Design review of a nanobody against Holliday junction resolvase RecU

The target was Holliday junction resolvase RecU: MSNKSAGTQFEREFAARLAAEGFWVHRFQDNKNGQPCDVIAARNGEAYLFDCKDCKTDTFSLRRVEENQFNAMRLFDTTGNRRGMFAIRYPDQKIYLVDYEIVKIIRNNGKSSIPRHLIGMYGRTLEDWLDDLAVMGDKKNNGCRDWI

The starting nanobody, numbered sequentially rather than by an antibody scheme, was: QVQLVESGGGLVQAGGSLRLSCAASGRTSGLKFMGWYRQAPGKQRELVAAILIGDLLYYGDFVKGRFTISRGNAKNTVYLQMNSLSVEDTAVYYCAASSDVRLLLKASPGDRYVYWGQGTQVTVSS

This is the structural model for those sequences.
Amino acid sequence: MSNKSAGTQFEREFAARLAAEGFWVHRFQDNKNGQPCDVIAARNGEAYLFDCKDCKTDTFSLRRVEENQFNAMRLFDTTGNRRGMFAIRYPDQKIYLVDYEIVKIIRNNGKSSIPRHLIGMYGRTLEDWLDDLAVMGDKKNNGCRDWI
Amino acid sequence: QVQLVESGGGLVQAGGSLRLSCAASGRTSGLKFMGWYRQAPGKQRELVAAILIGDLLYYGDFVKGRFTISRGNAKNTVYLQMNSLSVEDTAVYYCAASSDVRLLLKASPGDRYVYWGQGTQVTVSS
């Protein structure tokens, strides 16, 4: 299976997982032309933008991150959404979500890769992130939004 | 309770330098992330610099290499060395701290999991 085919399969699986959790989900076809990243999802009045990285090792190479992805997520932030993330799957099939700004900060500090334990420290597993959103949904019903 | 106290602000000529200090006191265990925000009159508070885990540093784009954030020998103190100051740097500078990096990087006044200092005025004259 080519690297492109493997990456596309993770995108489909990630999108399907979010859809099963009740998100409205759309996959973008071509990020190379300045399109938004791989997946946009929406639920409960919030929109989220994801770029998917399927890692063959426990190290996330920053060579796989394009400046266009950072620019798309930064522009998304300027709309007040601030929900641009990398979705990173490791060989054990565990998925982590990390805010794009954290990845950008690490790259800007001269790093060429991010070891998995730092992704674990700065990010959240997909399961923990979904649990956090369920708590946030309860708070939205009180007329207040406060993202932890 | 956590208290953050800023110092080192003042009046400086354009091209000059200032060093801001922030001392944290009280229940500071678990405050892993500290940084500096600034707010000019009529503008939103904006992130200037932050210290993250592993000696990772963040600077806002407007800093352009002119500022350096560092931690003091006592881990409860953070400095902001500001060089080549211009009139556009005139603002109240606030120290901020949090146990959560995501909250520190996207903090607003009144966020319940972010601690703020009272601010120190920096005024750059032409």

All structures and binding outcomes described here were computed, not measured.

1. The paired CDR3 replacements R112S and Y113N were predicted to leave binding to the target about as it was. The starting design had no reliable placement on RecU, so there were no earlier contacts to compare. In the mutant, neither Ser112 nor Asn113 kept up a contact with the target, which suggested that these positions contributed little. The starting design remained the running best.

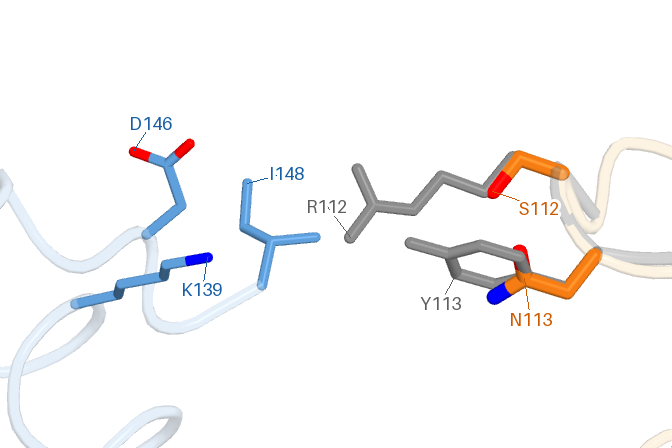
R112S and Y113N are shown with target Lys139, Asp146 and Ile148, with old side chains in gray, new ones in orange and target residues in blue. Here and below, any dashes link polar atoms that lie close in one sampled model; the text follows the consensus of the predictions, so the two can differ.

2. Predicted binding by the L103M mutant resembled that of the running best. The new Met103 in CDR3 lay against target Trp147, whereas the leucine's partners could not be assigned. A flexible, nonpolar methionine generally suits an aromatic face, but this contact brought no evident advantage, and Leu103 was kept.

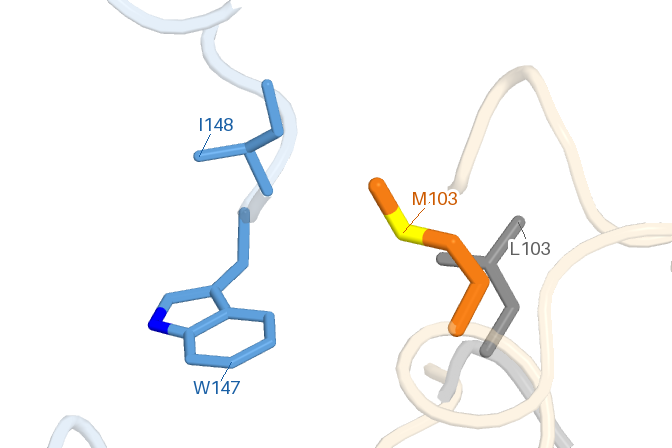
L103M is shown with target Trp147 and Ile148.

3. I53F with L56S yielded a binder expected to grip the target less firmly than the running best. Both positions lay in CDR2, where one aliphatic side chain became a larger ring and the other became small and polar. Neither design could be placed with confidence, so contacts did not explain the loss, and neither replacement could be singled out. Both were dropped.

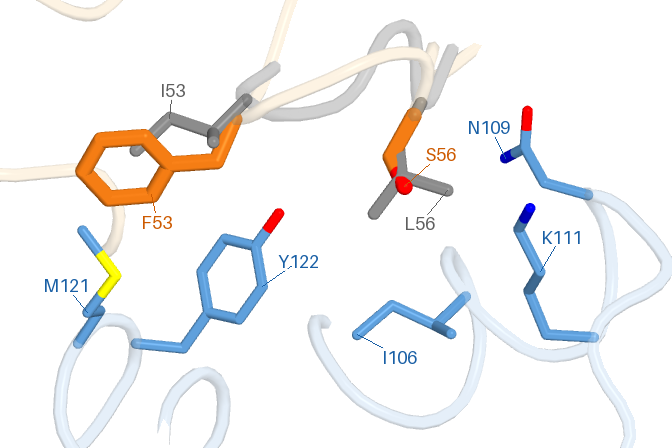
I53F and L56S are shown with target Ile106, Asn109, Lys111, Met121 and Tyr122.

4. R112K in the binder, when compared with the running best, produced roughly equivalent predicted binding. The replacement preserved the positive charge at this CDR3 position while exchanging a guanidinium group for an amine. The binding mode stayed as uncertain as before, and Arg112 was retained.

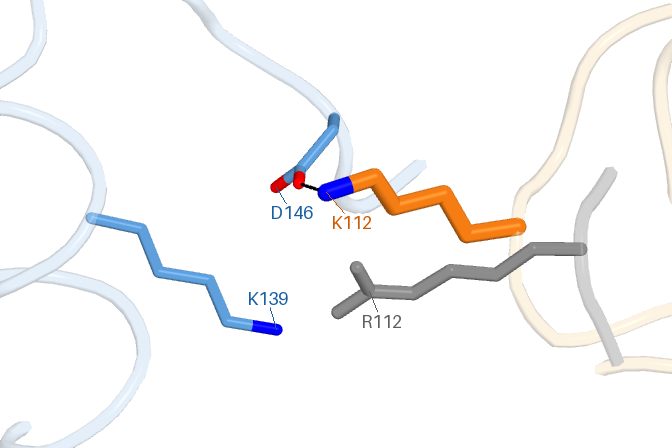
R112K is shown with target Lys139 and Asp146.

5. Modelled engagement of the target by the D55E mutant persisted essentially unchanged. Glutamate extended the acidic side chain in CDR2 by one methylene group, but the nanobody found no dependable position with either residue. The starting design was carried forward again.

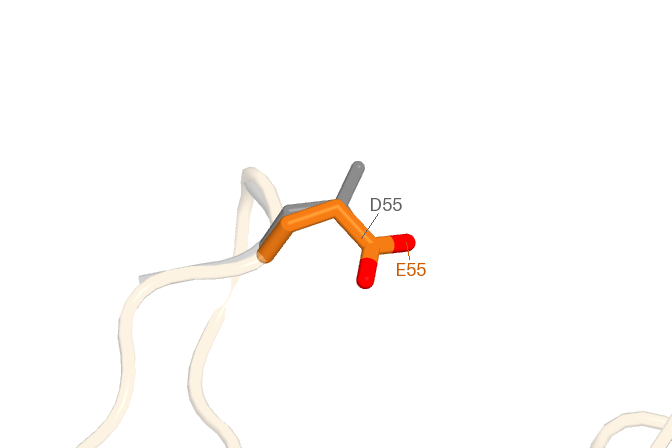
D55E is shown with no target residue near enough to be drawn.

6. For Y58S, the prediction was no appreciable change from the running best. This removed an aromatic ring from CDR2 while keeping a hydroxyl group. Because the complex was poorly defined both before and after, the result said little about what the ring might do in a settled interface. Tyr58 stayed.

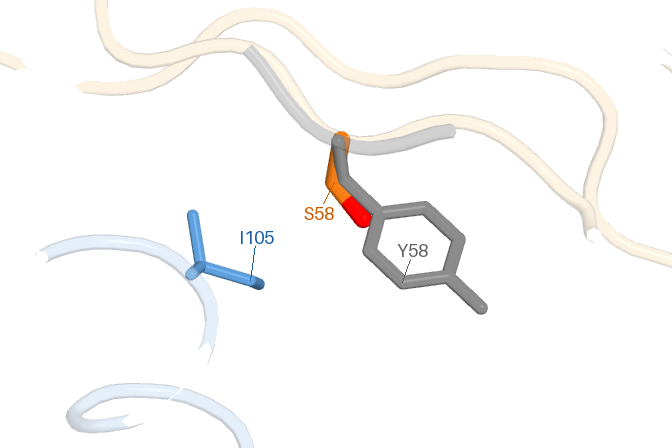
Y58S is shown with target Ile105.

7. The CDR3 replacement K106R strengthened predicted binding to the target. Where the lysine design had lacked a reliable placement, binder Arg106 formed salt bridges with target Asp77 and Glu101. It also rested against target Arg82 and made a hydrogen bond to that residue's backbone. Since lysine carries the same charge, the gain probably came from the broad, flat guanidinium group, which can reach several oxygen atoms at once. This mutant became the running best.

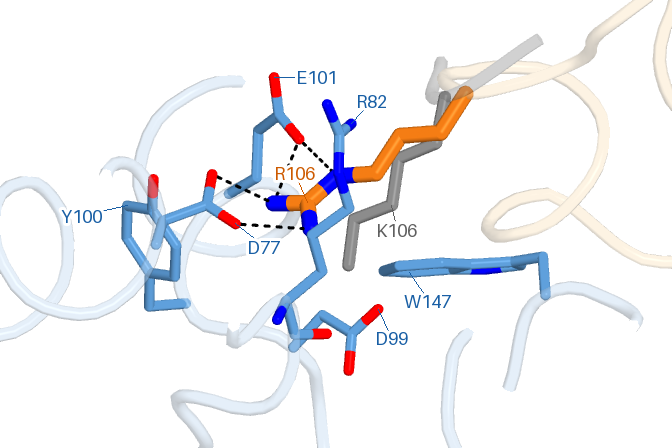
K106R is shown with target Asp77, Arg82, Asp99, Tyr100, Glu101 and Trp147.

8. Computed binding by the mutant carrying V101I and Y113N was close to that of the running best. Binder Val101 had touched target Ile102 and Tyr122, and isoleucine kept only the Tyr122 contact. Binder Tyr113 had leaned on target Lys139 and hydrogen-bonded to it, while asparagine made no lasting contact. The Lys139 interaction therefore looked dispensable, although opposing effects of the two CDR3 replacements could not be excluded. Neither was kept.

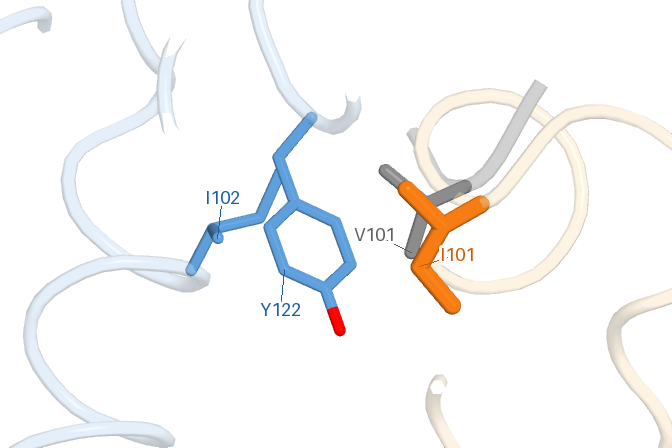
V101I is shown with target Ile102 and Tyr122.

9. R106N gave a binder predicted to hold the target less firmly than the running best. Arginine had linked CDR3 to target Asp77, Glu101 and Arg82, and with asparagine the nanobody no longer had a well-defined position. A short, neutral amide presumably could neither span that distance nor pair as well with the acidic groups. Arg106 was retained.

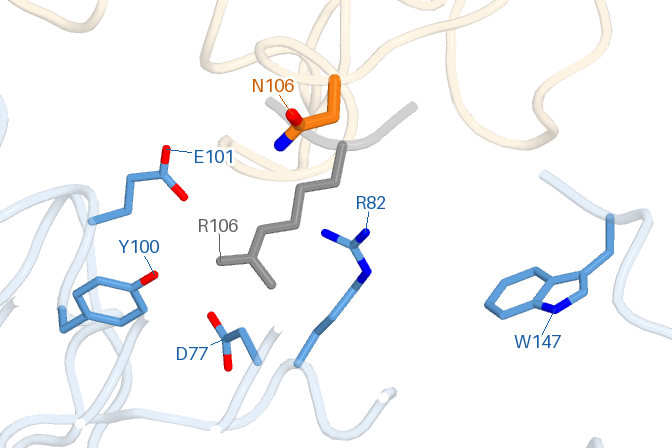
R106N is shown with target Asp77, Arg82, Tyr100, Glu101 and Trp147.

10. Y58F, set against the running best, produced about equivalent modelled binding. Binder Tyr58 in CDR2 had rested on target Ile105, and phenylalanine did the same. The contact apparently relied on the ring and had little use for the hydroxyl, as would be expected against a hydrocarbon side chain. The running best kept its tyrosine.

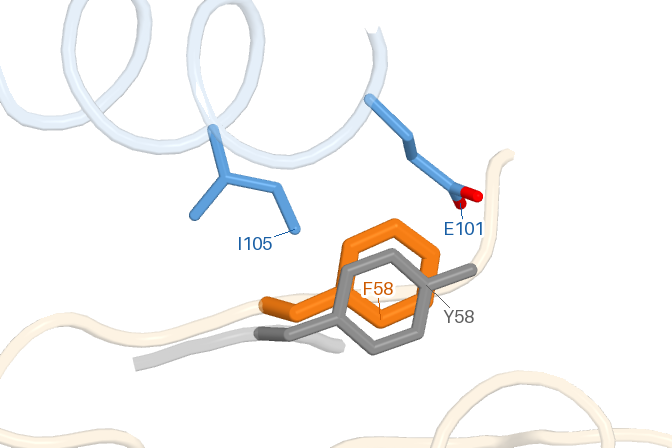
Y58F is shown with target Glu101 and Ile105.

11. With L56Y and L57N together, predicted engagement of the target waned sharply. Binder Leu56 had nestled among target Ile106, Asn109, Lys111 and Tyr122, while the backbone of binder Leu57 had hydrogen-bonded to Asn109. The mutant could not be placed reliably. Tyrosine may have been too bulky for the space around position 56, or asparagine may have disturbed the CDR2 backbone, but the two effects were not separated. Both leucines stayed.

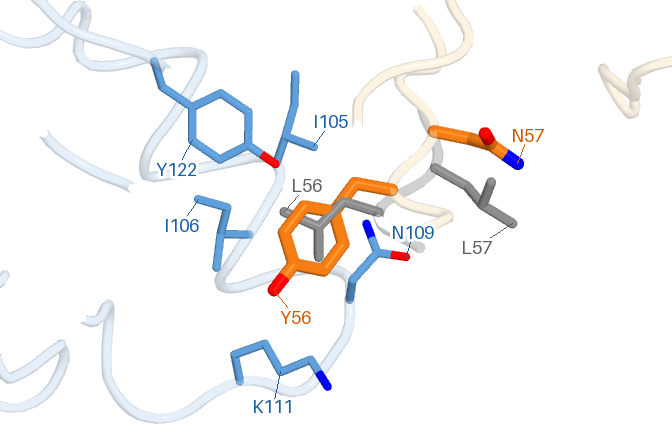
L56Y and L57N are shown with target Ile105, Ile106, Asn109, Lys111 and Tyr122.

12. R102Y with R106K was a predicted regression from the running best. Binder Arg102 had lain against target Asp99, close to the like charge of target Arg124, and binder Arg106 had bridged to Asp77 and Glu101. With both replaced, the binding mode became uncertain. Lysine at 106 had already fared worse than arginine and might have accounted for the loss by itself, leaving the effect of Tyr102 unknown. Neither replacement was carried forward.

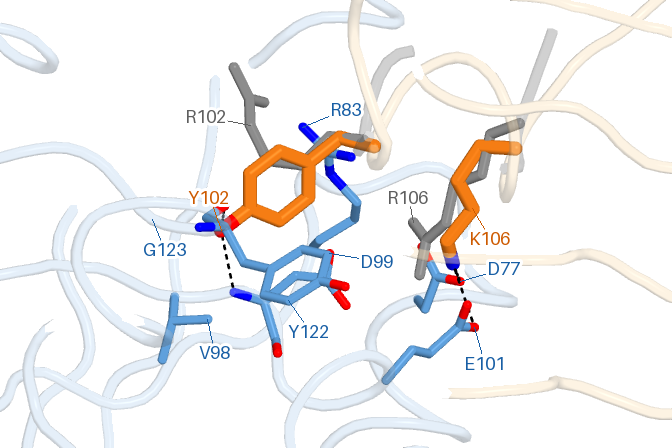
R102Y and R106K are shown with target residues including Asp77, Arg83, Asp99, Glu101 and Tyr122.

13. The CDR1 replacement M34I greatly strengthened predicted binding. Neither methionine nor isoleucine made a sustained contact with RecU, so direct contacts did not explain the gain. Elsewhere, binder Leu105 came to rest on target Glu101, and binder Leu52 lost its contact with target Tyr122. This CDR1 position usually points into the nanobody core, where a stiffer, branched side chain might have altered how the binding loops were supported. The mutant became the running best, carrying Ile34 along with Arg106.

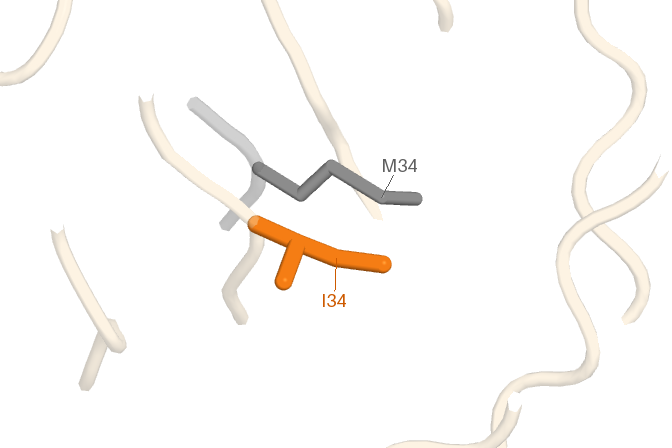
M34I is shown with no target residue near enough to be drawn.

14. Predicted binding by the R106Y mutant resembled that of the running best. In the Ile34 background, binder Arg106 no longer showed its earlier salt bridges and instead lay against target Arg83, another positive residue. Tyrosine preserved that contact without the charge repulsion. The value of arginine thus seemed to depend on the background, and here a large neutral side chain served about as well. Arg106 stayed.

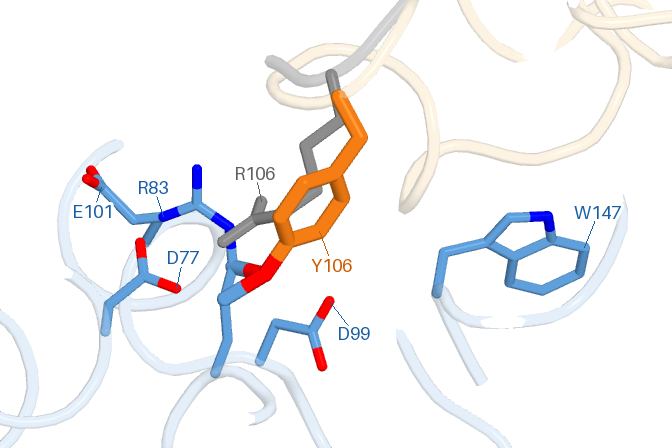
R106Y is shown with target Asp77, Arg83, Asp99, Glu101 and Trp147.

15. R102W with L105F yielded a binder expected to grip the target more firmly than the running best. Binder Arg102 had contacted target Trp147 and the similarly charged Arg124, whereas tryptophan settled against target Met85 and Asp99. Binder Phe105 kept the leucine's contact with target Glu101 and also reached target Ile105. Elsewhere in CDR3, Asp100 gained a salt bridge with target Arg124, and Val101 gained a contact with target Ile102. Relief of charge repulsion and broader aromatic packing were both plausible causes, though neither replacement was tested alone. Both entered the running best.

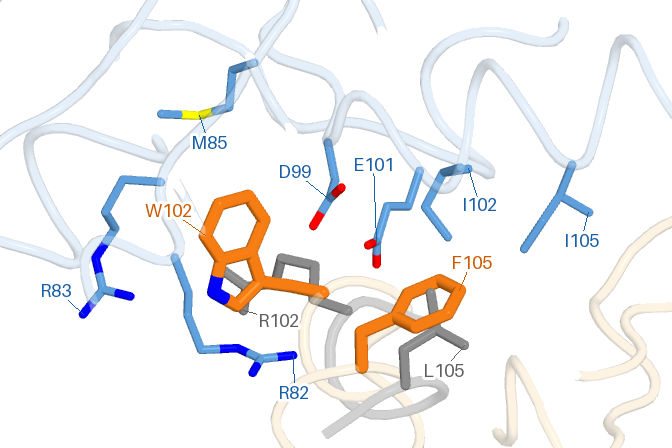
R102W and L105F are shown with target residues including Met85, Asp99, Glu101, Ile102 and Ile105.

16. V101F in the binder, when compared with the running best, produced much looser predicted binding. Valine had touched target Ile102, and phenylalanine reached Tyr122 as well. Binder Tyr58 gained a hydrogen bond to target Glu101, binder Trp102 and Phe105 picked up target Trp129 and Ile102 respectively, and binder Arg106 no longer sat near the charge of target Arg83. Against these seemingly helpful changes, binder Ile53 lost its packing against Tyr122. The larger ring may have displaced CDR2 from that tyrosine, but the contacts did not clearly account for so large a loss. Val101 was kept.

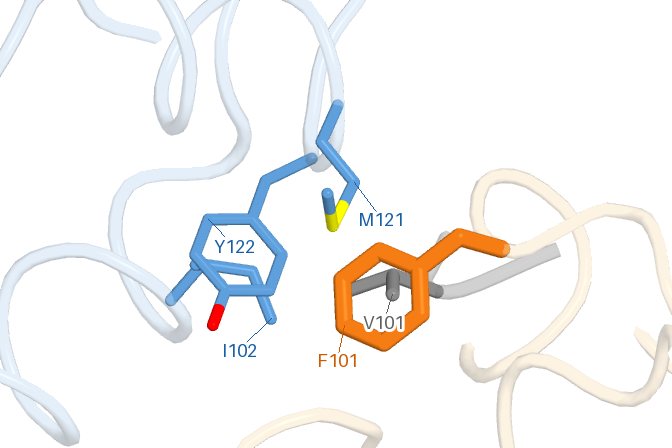
V101F is shown with target Ile102, Met121 and Tyr122.

The best design overall was mutant 15, which combined M34I, R102W, L105F and K106R. It had a confidently modelled interface and was predicted to bind far better than the starting design.

Its sequence was: QVQLVESGGGLVQAGGSLRLSCAASGRTSGLKFIGWYRQAPGKQRELVAAILIGDLLYYGDFVKGRFTISRGNAKNTVYLQMNSLSVEDTAVYYCAASSDVWLLFRASPGDRYVYWGQGTQVTVSS

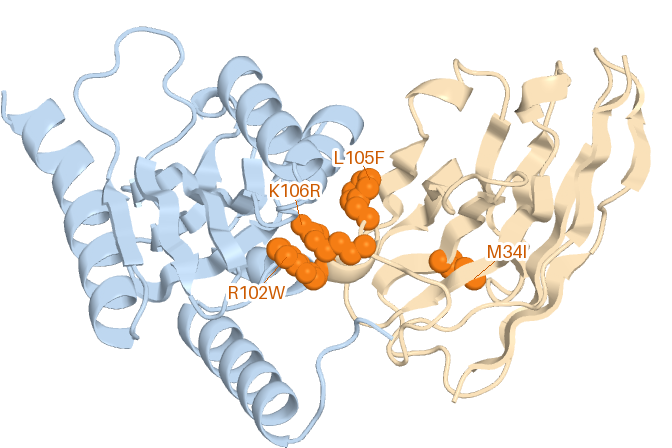
The whole final complex is shown with the target in pale blue, the binder in pale orange and the side chains that differ from the start as orange spheres.

The predictions favored a binder that covered the nonpolar helical surface formed by target Ile102, Ile105, Ile106, Met121 and Tyr122. From CDR2, Leu52 and Tyr58 met target Ile105, Ile53 met Met121 and Tyr122, and Leu56 lay among Ile105, Ile106, Asn109 and Tyr122. The backbones of binder Ile53 and Leu57 added hydrogen bonds to target Tyr122 and Asn109 respectively. Aliphatic side chains were preferred at binder positions 53, 56 and 57, on the evidence of paired replacements only, while either tyrosine or phenylalanine served at 58.

In CDR3, the predictions favored a compact aliphatic residue at 101 and the aromatic pair Trp102 and Phe105, with acidic Asp100 facing target Arg124. Arginine was the best-supported choice at binder position 106, where it ended up bonded to target Asp99 and the backbone of Arg82 despite the nearby Arg83, although tyrosine matched it once Ile34 was present. Away from the interface, isoleucine was strongly preferred to methionine at binder position 34, and the replacements tried at 55, 103, 112 and 113 made little difference. The predictions argued against phenylalanine at binder position 101, against asparagine or lysine at 106, and against trading the aliphatic residues of CDR2 for combinations of bulky rings and small polar side chains.